Student: I want to learn what makes a small binder better against a GCN5-related N-acetyltransferase from Terriglobus saanensis. The target chain, which may be one domain of the protein, and the 69-residue starting minibinder are these.
Target sequence: MIRRAVLGDIEAMRELATEAKEAPHWLEADYRALVEVGVSGVAEIEGVLAGFICGRVLLPGLEAELESIVVAKKYRRQGVGKALSDWLLHAIAAKEVRLEVRESNAAARSMYRAMGFEDVGLRRGYYSQPVEDAILMLRTDVSR
Starting design: SLADLNAEELRERYPDAVSVPLSAADEYLARLLADRDVEVFAVDLRGSGRYNYYAYVVDGKVYLRRIRQ

Backbone model:
Amino acid sequence: MIRRAVLGDIEAMRELATEAKEAPHWLEADYRALVEVGVSGVAEIEGVLAGFICGRVLLPGLEAELESIVVAKKYRRQGVGKALSDWLLHAIAAKEVRLEVRESNAAARSMYRAMGFEDVGLRRGYYSQPVEDAILMLRTDVSR
Amino acid sequence: SLADLNAEELRERYPDAVSVPLSAADEYLARLLADRDVEVFAVDLRGSGRYNYYAYVVDGKVYLRRIRQ
């Protein structure tokens, strides 16, 4: 079941992110911001948090940003990622959704392309530790 | 909640917040919001002693963007 994240979910979300190599190294305050101001959802299976997705509205109805999607290893390839993505895209109802991803992160880029994102740009030296370029990706909602 | 603050309330909750020009925070949003009444603040949401988010106040709602780098 996909539901909106609440502050009580933050500890479990952070634990999942620790287990995922590709997850951002966010502090508790960052998660609080995404839950309190952003649009964040969790996938719960039999009382266990199977994954989460975090987004941020930049311009209501027009622009949003996907910040992170994490699926627990045990629950991968069971449709959790797609369910989280569909939930987020419906919940923010933005015409355009953007993200940044490390150029070397082929797995994440492949997943985002499957979600309908396309490469639209590059920001040189965007990431640190190590320094790396970011690929900018965009998904446009063409619904009527 | 933080999402429902106006500019005055945001400054009360984050007294170290500073006003910044919209164009300095994000040139793209500055073009999209050029005809809107928008106040932007740099805020320290992490309690780190440094600014780590831009808070955009638009029509009594707060939107956040993490400061790059």
């Amino acid at each position: 079941m996909i539901r909106r994240a609440v502050l009580g979910d933050i500890e479990a979300m952070r634990e999942l992110a620790t287990e995922a190599k590709e997850a951002p190294h966010w502090l508790e305050a960052d998660y609080r911001a995404l839950v309190e101001v952003g649009v964040s959802g969790v996938a719960e299976i039999e009382g266990v948090l199977a994954g989460f997705i975090c987004g941020r509205v930049l311009l209501p109805g027009l622009e949003a940003e996907l910040e992170s999607i994490v699926v627990a290893k045990k629950y991968r390839r069971q449709g959790v990622g797609k369910a989280l993505s569909d939930w987020l895209l419906h919940a923010i109802a933005a015409k355009e959704v953007r993200l940044e991803v490390r150029e070397s992160n082929a797995a994440a880029r492949s997943m985002y392309r499957a979600m309908g994102f396309e490469d639209v740009g590059l920001r040189r030296g965007y990431y640190s530790q190590p320094v790396e370029d970011a690929i900018l990706m965009l998904r446009t909602d063409v619904s009527r | 909640s933080l999402a429902d603050l106006n500019a005055e309330e945001l400054r009360e909750r984050y007294p170290d917040a500073v006003s910044v020009p919209l164009s300095a925070a994000d040139e793209y949003l500055a073009r999209l919001l050029a005809d809107r009444d928008v106040e932007v603040f740099a805020v320290d949401l992490r309690g780190s002693g440094r600014y780590n988010y831009y808070a955009y106040v638009v029509d009594g709602k707060v939107y956040l963007r993490r400061i790059r780098q």
How does the starting design sit on the target?

Tutor: That is unclear. The model doesn't settle on a trustworthy placement, so no contact of the starting binder can be described with confidence. Poses and outcomes alike are computed: the effect of each mutation is inferred from how a structure prediction model rates the interface, and nothing is measured. Each round is compared with the parent sequence, the best design so far.

Student: Start with Leu2 to Asn, in the loop at the binder's N-terminus. Would it count as an affinity-maturing change?

Tutor: No, it is predicted to erode affinity. Neither Leu2 nor Asn2 has a reliably placed contact, so the loss can't be traced to a target residue. One plausible inference is that a polar amide serves this position less well than a greasy side chain. Leu2 stays.

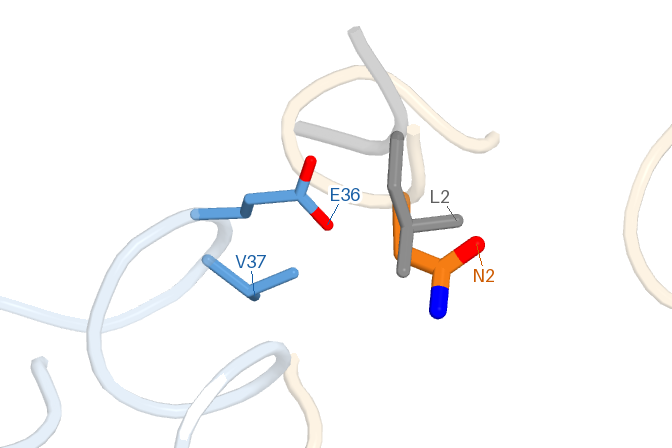
Close-up of Leu2 to Asn, with the old side chain gray, the new one orange and target residues Glu36 and Val37 blue. Each close-up shows one of several predicted models, with close polar atoms joined by dashes; the discussion ignores those that don't recur across predictions.

Student: Next, Arg66 to Phe, in the binder's third strand. Is binding to the target preserved?

Tutor: Yes, essentially preserved, by prediction. Arg66 has no dependable contact to compare, while Phe66 is modelled against the target's Trp26, Asp30 and Arg56. The ring probably gains nonpolar contact but gives up a positive charge near Asp30, which may be why nothing is won overall. The parent sequence keeps Arg66.

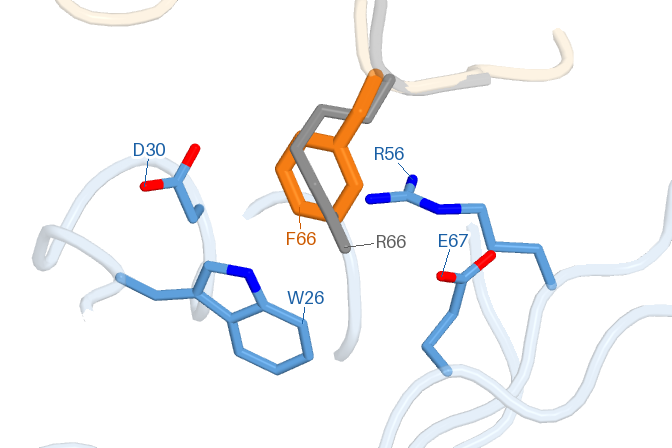
Close-up of Arg66 to Phe, with target residues Trp26, Asp30, Arg56 and Glu67.

Student: Then Leu32 to Val, in the binder's second helix. Is that variant a stronger binder than the parent sequence?

Tutor: No, the two are predicted to be equivalent. Contacts are unresolved both before and after. Valine is smaller but just as nonpolar, so the character of the position hardly changes, which may be why the prediction doesn't either. Leu32 is retained.

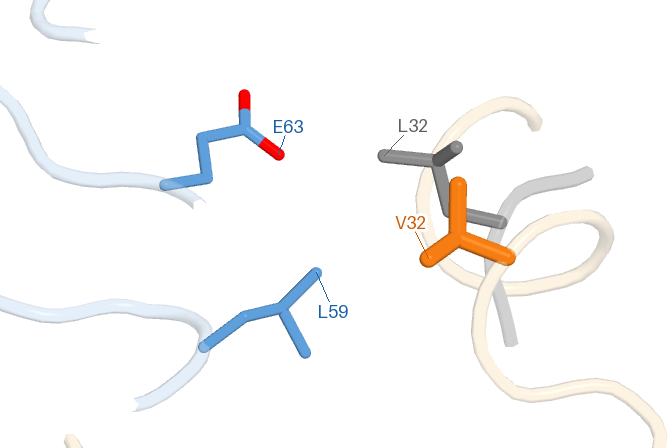
Close-up of Leu32 to Val, with target residues Leu59 and Glu63.

Student: Would ordering Tyr63 to Pro, in the third strand, give me a better binder than I have now?

Tutor: No, a worse binder is expected. Again there is no reliable contact on either side of the change. The mutation removes a large aromatic ring, and losing that surface is a reasonable, though unproven, explanation. Tyr63 stays in the parent sequence.

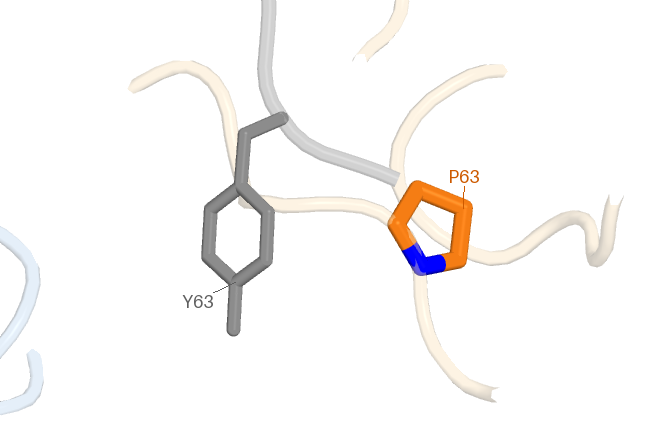
Close-up of Tyr63 to Pro, with the old binder laid onto the new pose and no target residue near enough to be drawn.

Student: My supervisor wants this one checked: Leu2 to Val together with Tyr28 to Phe, the latter in the second helix. Is the double mutant the better binder?

Tutor: No, it is predicted to be the poorer one. Neither position has a well-defined contact before or after. Val2 is shorter than leucine and Phe28 lacks tyrosine's hydroxyl, but the mutations arrive together, so the blame can't be assigned. Neither is kept.

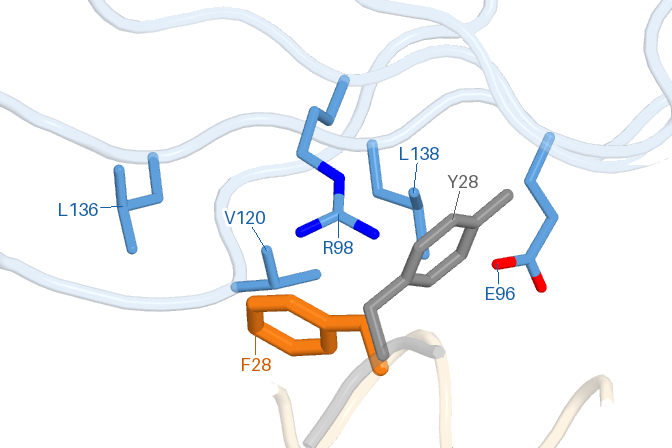
Close-up of Tyr28 to Phe, with the old binder laid onto the new pose and target residues Glu96, Arg98, Val120, Leu136 and Leu138.

Student: Now Leu2 to Met with Arg66 to Pro. Would that pair be considered affinity-maturing?

Tutor: Yes, the pair is predicted to mature affinity. The binder's Met2 now lies against the target's Glu36 and Val37, and its backbone hydrogen-bonds to Glu36. Pro66 rests against Arg56. Removing a positive charge beside Arg56 may help, but the round doesn't separate the two mutations. Both carry forward, so the parent sequence now has Met2 and Pro66.

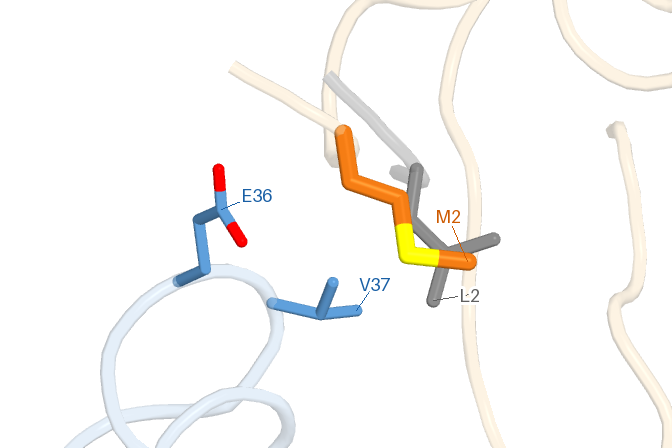
Close-up of Leu2 to Met, with target residues Glu36 and Val37.

Student: On that parent, take Leu29 to Phe in the second helix plus Tyr63 to Asp in the third strand. Is binding preserved?

Tutor: No, it is predicted to be reduced. In the parent sequence, Leu29 touches the target's Leu59, and Tyr63 covers Val57 and Pro60. With both mutations, neither residue has a trustworthy contact. A charged aspartate is a poor match for valine and proline, which may contribute, but Phe29 could share the blame. The parent sequence is unchanged.

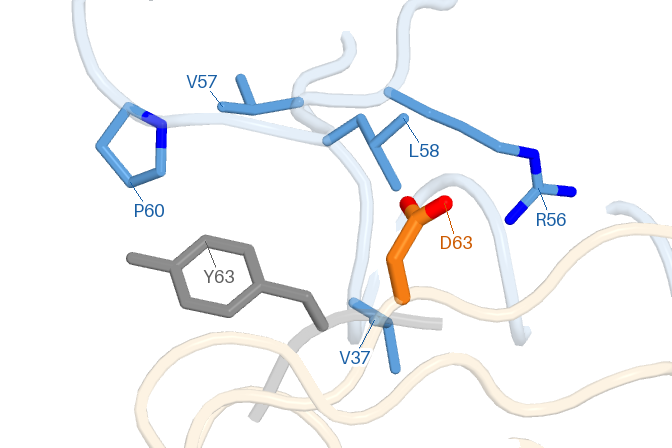
Close-up of Tyr63 to Asp, with target residues Val37, Arg56, Val57, Leu58 and Pro60.

Student: Val58 to Leu, in the binder's second strand: is it a stronger binder than the parent sequence?

Tutor: Yes, it is predicted to be stronger. Val58 makes no lasting contact with the target, and Leu58 only grazes Pro60. Meanwhile, Ser1 loses its contact with Glu36, and Met2 its backbone hydrogen bond there. The contacts therefore don't explain the gain. Leu58 joins Met2 and Pro66 in the parent sequence.

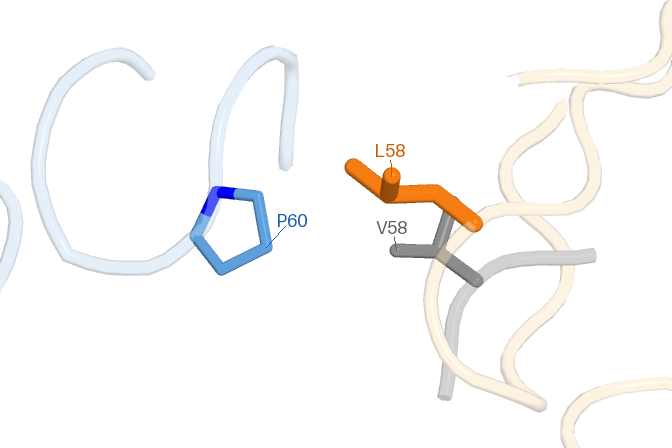
Close-up of Val58 to Leu, with target residue Pro60.

Student: Would ordering Tyr28 to Trp with Tyr53 to Leu, in the second helix and second strand, give me a better binder?

Tutor: No, a far worse binder is expected. The parent's Tyr28 hydrogen-bonds to the target's Glu63 and lies against it; Tyr53 hydrogen-bonds to Asp30 and touches Ala33. Neither replacement has a reliable contact. Leucine can't hydrogen-bond through its side chain, a likely handicap beside Asp30, but the round can't say which mutation costs more. Both tyrosines stay.

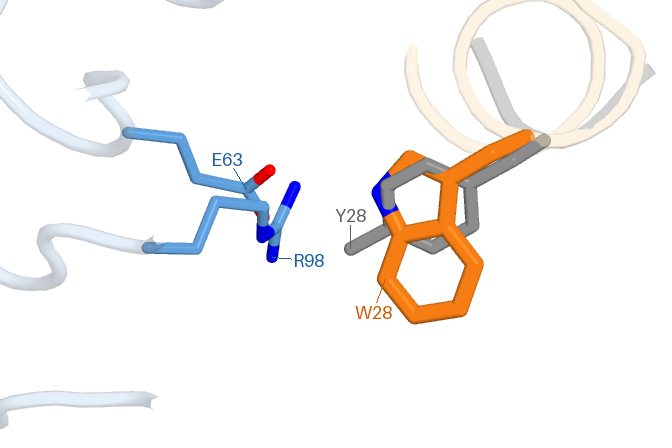
Close-up of Tyr28 to Trp, with the variant laid onto the earlier design's pose and target residues Glu63 and Arg98.

Student: Another for my supervisor: Tyr53 to Leu with Val62 to Trp, in the second and third strands. Better than the parent sequence?

Tutor: No, it is predicted to be much poorer. The same Tyr53 contacts with Asp30 and Ala33 are at stake, whereas Val62 makes only slight contact with the target's Val37. Neither new side chain is placed with confidence. Losing the polar partner for Asp30 is again a plausible factor, but the bulky Trp62 may also matter. Neither mutation is kept.

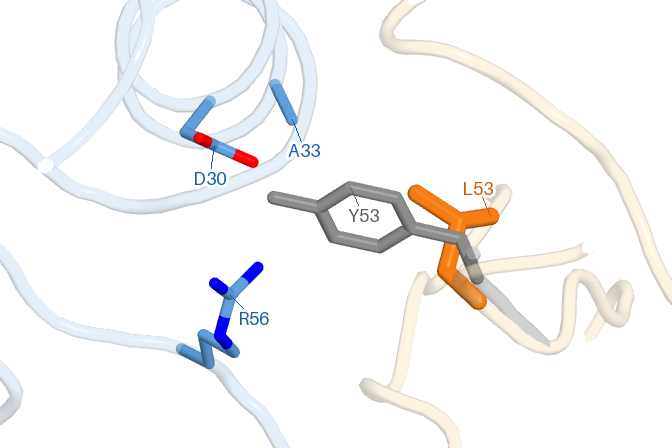
Close-up of Tyr53 to Leu, with the variant laid onto the earlier design's pose and target residues Asp30, Ala33 and Arg56.

Student: Would Arg46 to Tyr, in a binder loop, be an affinity-maturing change?

Tutor: No, it is predicted to erode affinity severely. Arg46 forms a salt bridge with the target's Asp30 and also contacts Leu27. Tyr46 has no dependable contact. Tyrosine is uncharged at neutral pH and can't replace the salt bridge, the likeliest reason for the drop. Arg46 stays.

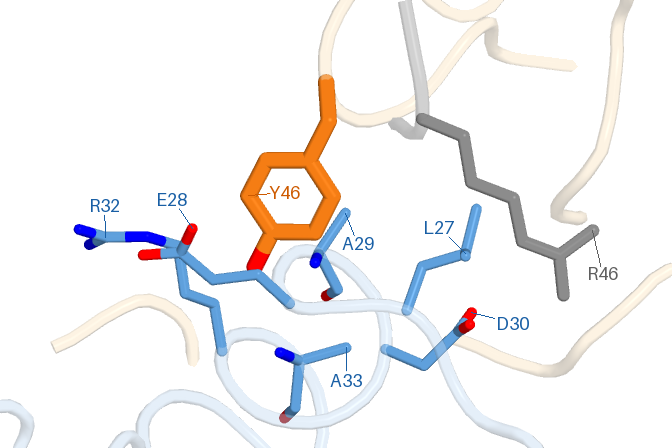
Close-up of Arg46 to Tyr, with the variant laid onto the earlier design's pose and target residues Leu27, Glu28, Ala29, Asp30, Arg32 and Ala33.

Student: Leu64 to Ala, in the third strand: is binding preserved?

Tutor: No, it is predicted to be greatly reduced. Leu64 sits against the target's Ala33 and Val37, and Ala64 has no reliably placed contact. Alanine is nonpolar too, but much smaller, so it probably leaves that greasy patch poorly covered. The parent sequence keeps Leu64.

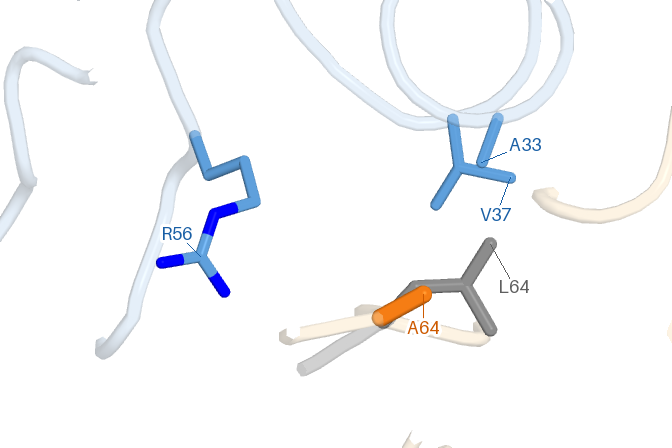
Close-up of Leu64 to Ala, with target residues Ala33, Val37 and Arg56.

Student: What about Tyr28 to Phe alone? Is it stronger than the parent sequence?

Tutor: No, it is predicted to be much weaker. Tyr28's hydrogen bond and close contact with Glu63 disappear, and Phe28 lies against the target's Arg98 instead. Nearby, the binder's Leu29 shifts from Leu59 to Leu58. The aromatic ring survives, so the missing hydroxyl is the likely cause. Tyr28 stays.

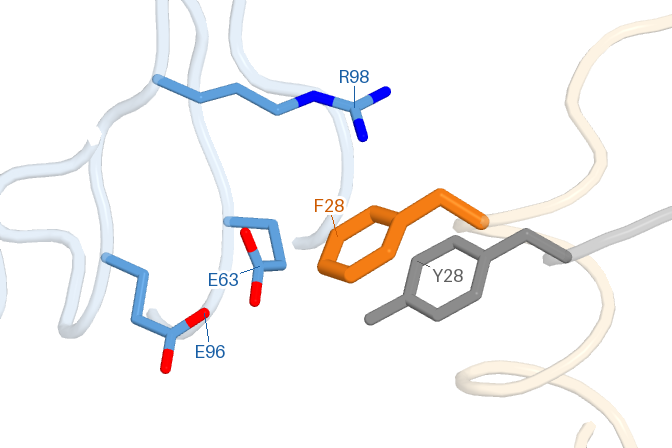
Close-up of Tyr28 to Phe, with target residues Glu63, Glu96 and Arg98.

Student: Would ordering Pro66 to Lys, in the third strand, give me a better binder?

Tutor: No, a far worse binder is expected. Pro66 touches the target's Arg56, and Lys66 has no dependable contact. Like charges repel, so a lysine near Arg56 is a reasonable suspect. Losing the charge isn't enough by itself, though, since Arg66 to Phe brought no gain in the starting design. Pro66 remains.

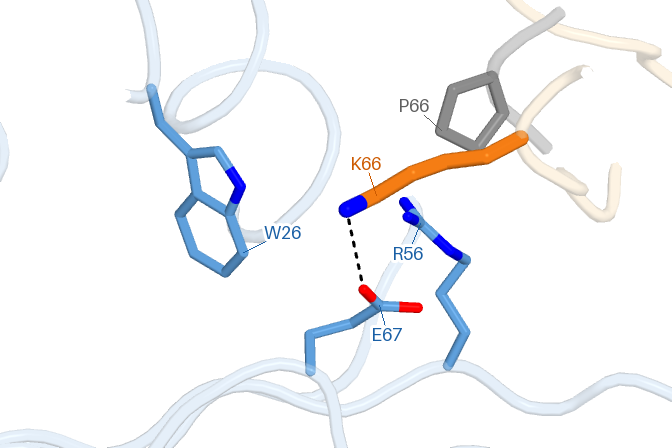
Close-up of Pro66 to Lys, with target residues Trp26, Arg56 and Glu67.

Student: My supervisor also asks about Ser1 to Val, at the start of the N-terminal loop. Is it the better binder?

Tutor: No, it is predicted to be poorer. Ser1 and Val1 both make only marginal contact with the target's Glu36, so the contacts don't explain the loss. Ser1 stays.

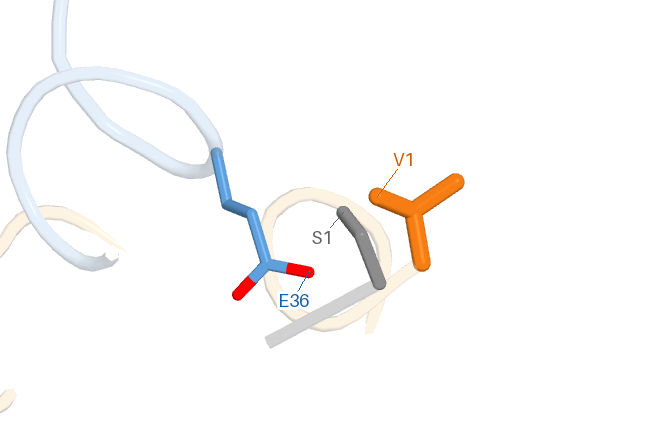
Close-up of Ser1 to Val, with target residue Glu36.

Student: Would Leu64 to Met count as affinity-maturing?

Tutor: No, it is predicted to erode affinity badly. Met64 still reaches the target's Val37 but gives up Ala33. Elsewhere, the binder's Met2 gains contact with Glu36 while Ala3 loses Val37. Methionine is nonpolar and similar in size, so polarity isn't the issue; the less complete coverage of Ala33 and Val37 may be. Leu64 stays.

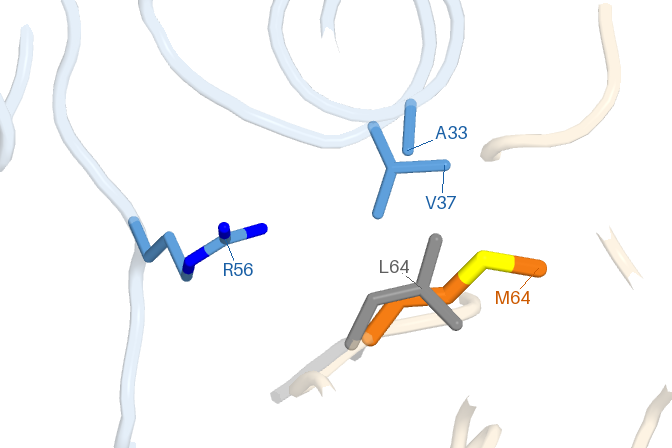
Close-up of Leu64 to Met, with target residues Ala33, Val37 and Arg56.

Student: Glu39 to Gln, in a binder loop, swaps a negative charge for a neutral amide. Is binding preserved?

Tutor: Preserved and greatly improved, by prediction. Neither Glu39 nor Gln39 makes lasting contact with the target. The changes appear elsewhere: Tyr28 now touches Leu58 and Arg98 and hydrogen-bonds to Arg98, while it no longer lies against Glu63, and Leu29 and Leu33 lose contact with Leu59. How residue 39 causes this isn't visible in the contacts. Gln39 joins Met2, Leu58 and Pro66 in the parent sequence.

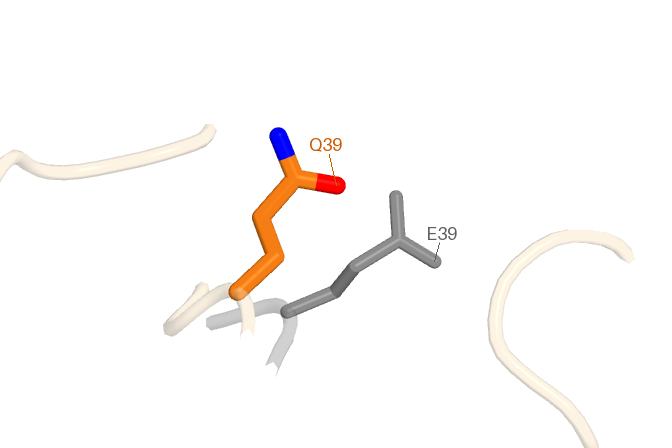
Close-up of Glu39 to Gln, with no target residue near enough to be drawn.

Student: Take Ser19 to Glu, in a loop, with Leu32 to Arg, in the second helix. Stronger than the parent sequence?

Tutor: No, it is predicted to be much weaker. Leu32 nestles among the target's Leu58, Leu59 and Glu63; Ser19 makes no lasting contact. Neither replacement is reliably placed. A charged arginine probably suits the two leucines poorly, though Glu19 isn't cleared of blame. Neither mutation is kept.

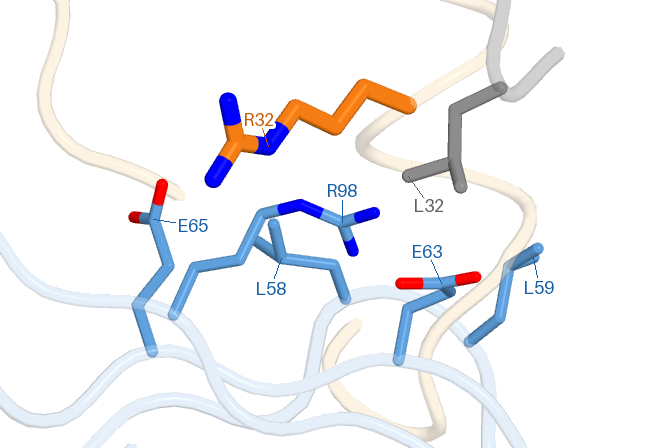
Close-up of Leu32 to Arg, with the variant laid onto the earlier design's pose and target residues Leu58, Leu59, Glu63, Glu65 and Arg98.

Student: Which design is best overall, then?

Tutor: The one carrying Met2, Gln39, Leu58 and Pro66. It is predicted to be far better than the starting design, and its modelled interface is now confident.
Final design: SMADLNAEELRERYPDAVSVPLSAADEYLARLLADRDVQVFAVDLRGSGRYNYYAYVLDGKVYLRPIRQ

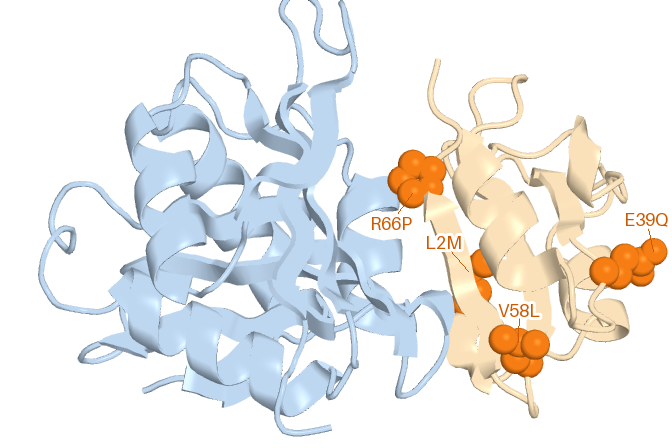
The whole final complex, with the target pale blue, the binder pale orange and the side chains that differ from the start shown as orange spheres.

Student: So what does this target want from a binder?

Tutor: The predictions favor a nonpolar core with polar anchors around it. Leu64 covers the target's Ala33 and Val37, and both alanine and methionine do much worse there. Leu32 meets Leu58 and Leu59; valine is tolerated in the starting design, while arginine fails alongside another mutation. Tyr63 covers Val57, Leu58 and Pro60, and neither proline nor aspartate serves, though aspartate is tested only in a pair.

Among the anchors, Tyr28 needs its hydroxyl as well as its ring, since it hydrogen-bonds to Glu63 and Arg98. Arg46 needs its positive charge for Asp30. Tyr53 also hydrogen-bonds to Asp30, and both pairs that replace it with leucine fail badly. Arg65 and Arg68 form salt bridges with the target's acids, Glu65 for both and Glu100 for Arg68 as well; they look worth keeping, though no round tests them.

At position 66, the predictions favor proline over lysine beside Arg56. Met2 arrives with Pro66, so its own share is unknown. Leu58 and Gln39 help for reasons the contacts don't show, a reminder that residues away from the interface can matter. What the predictions advise against is trimming the nonpolar core, putting charge into it, or removing the polar groups that face Asp30 and Glu63.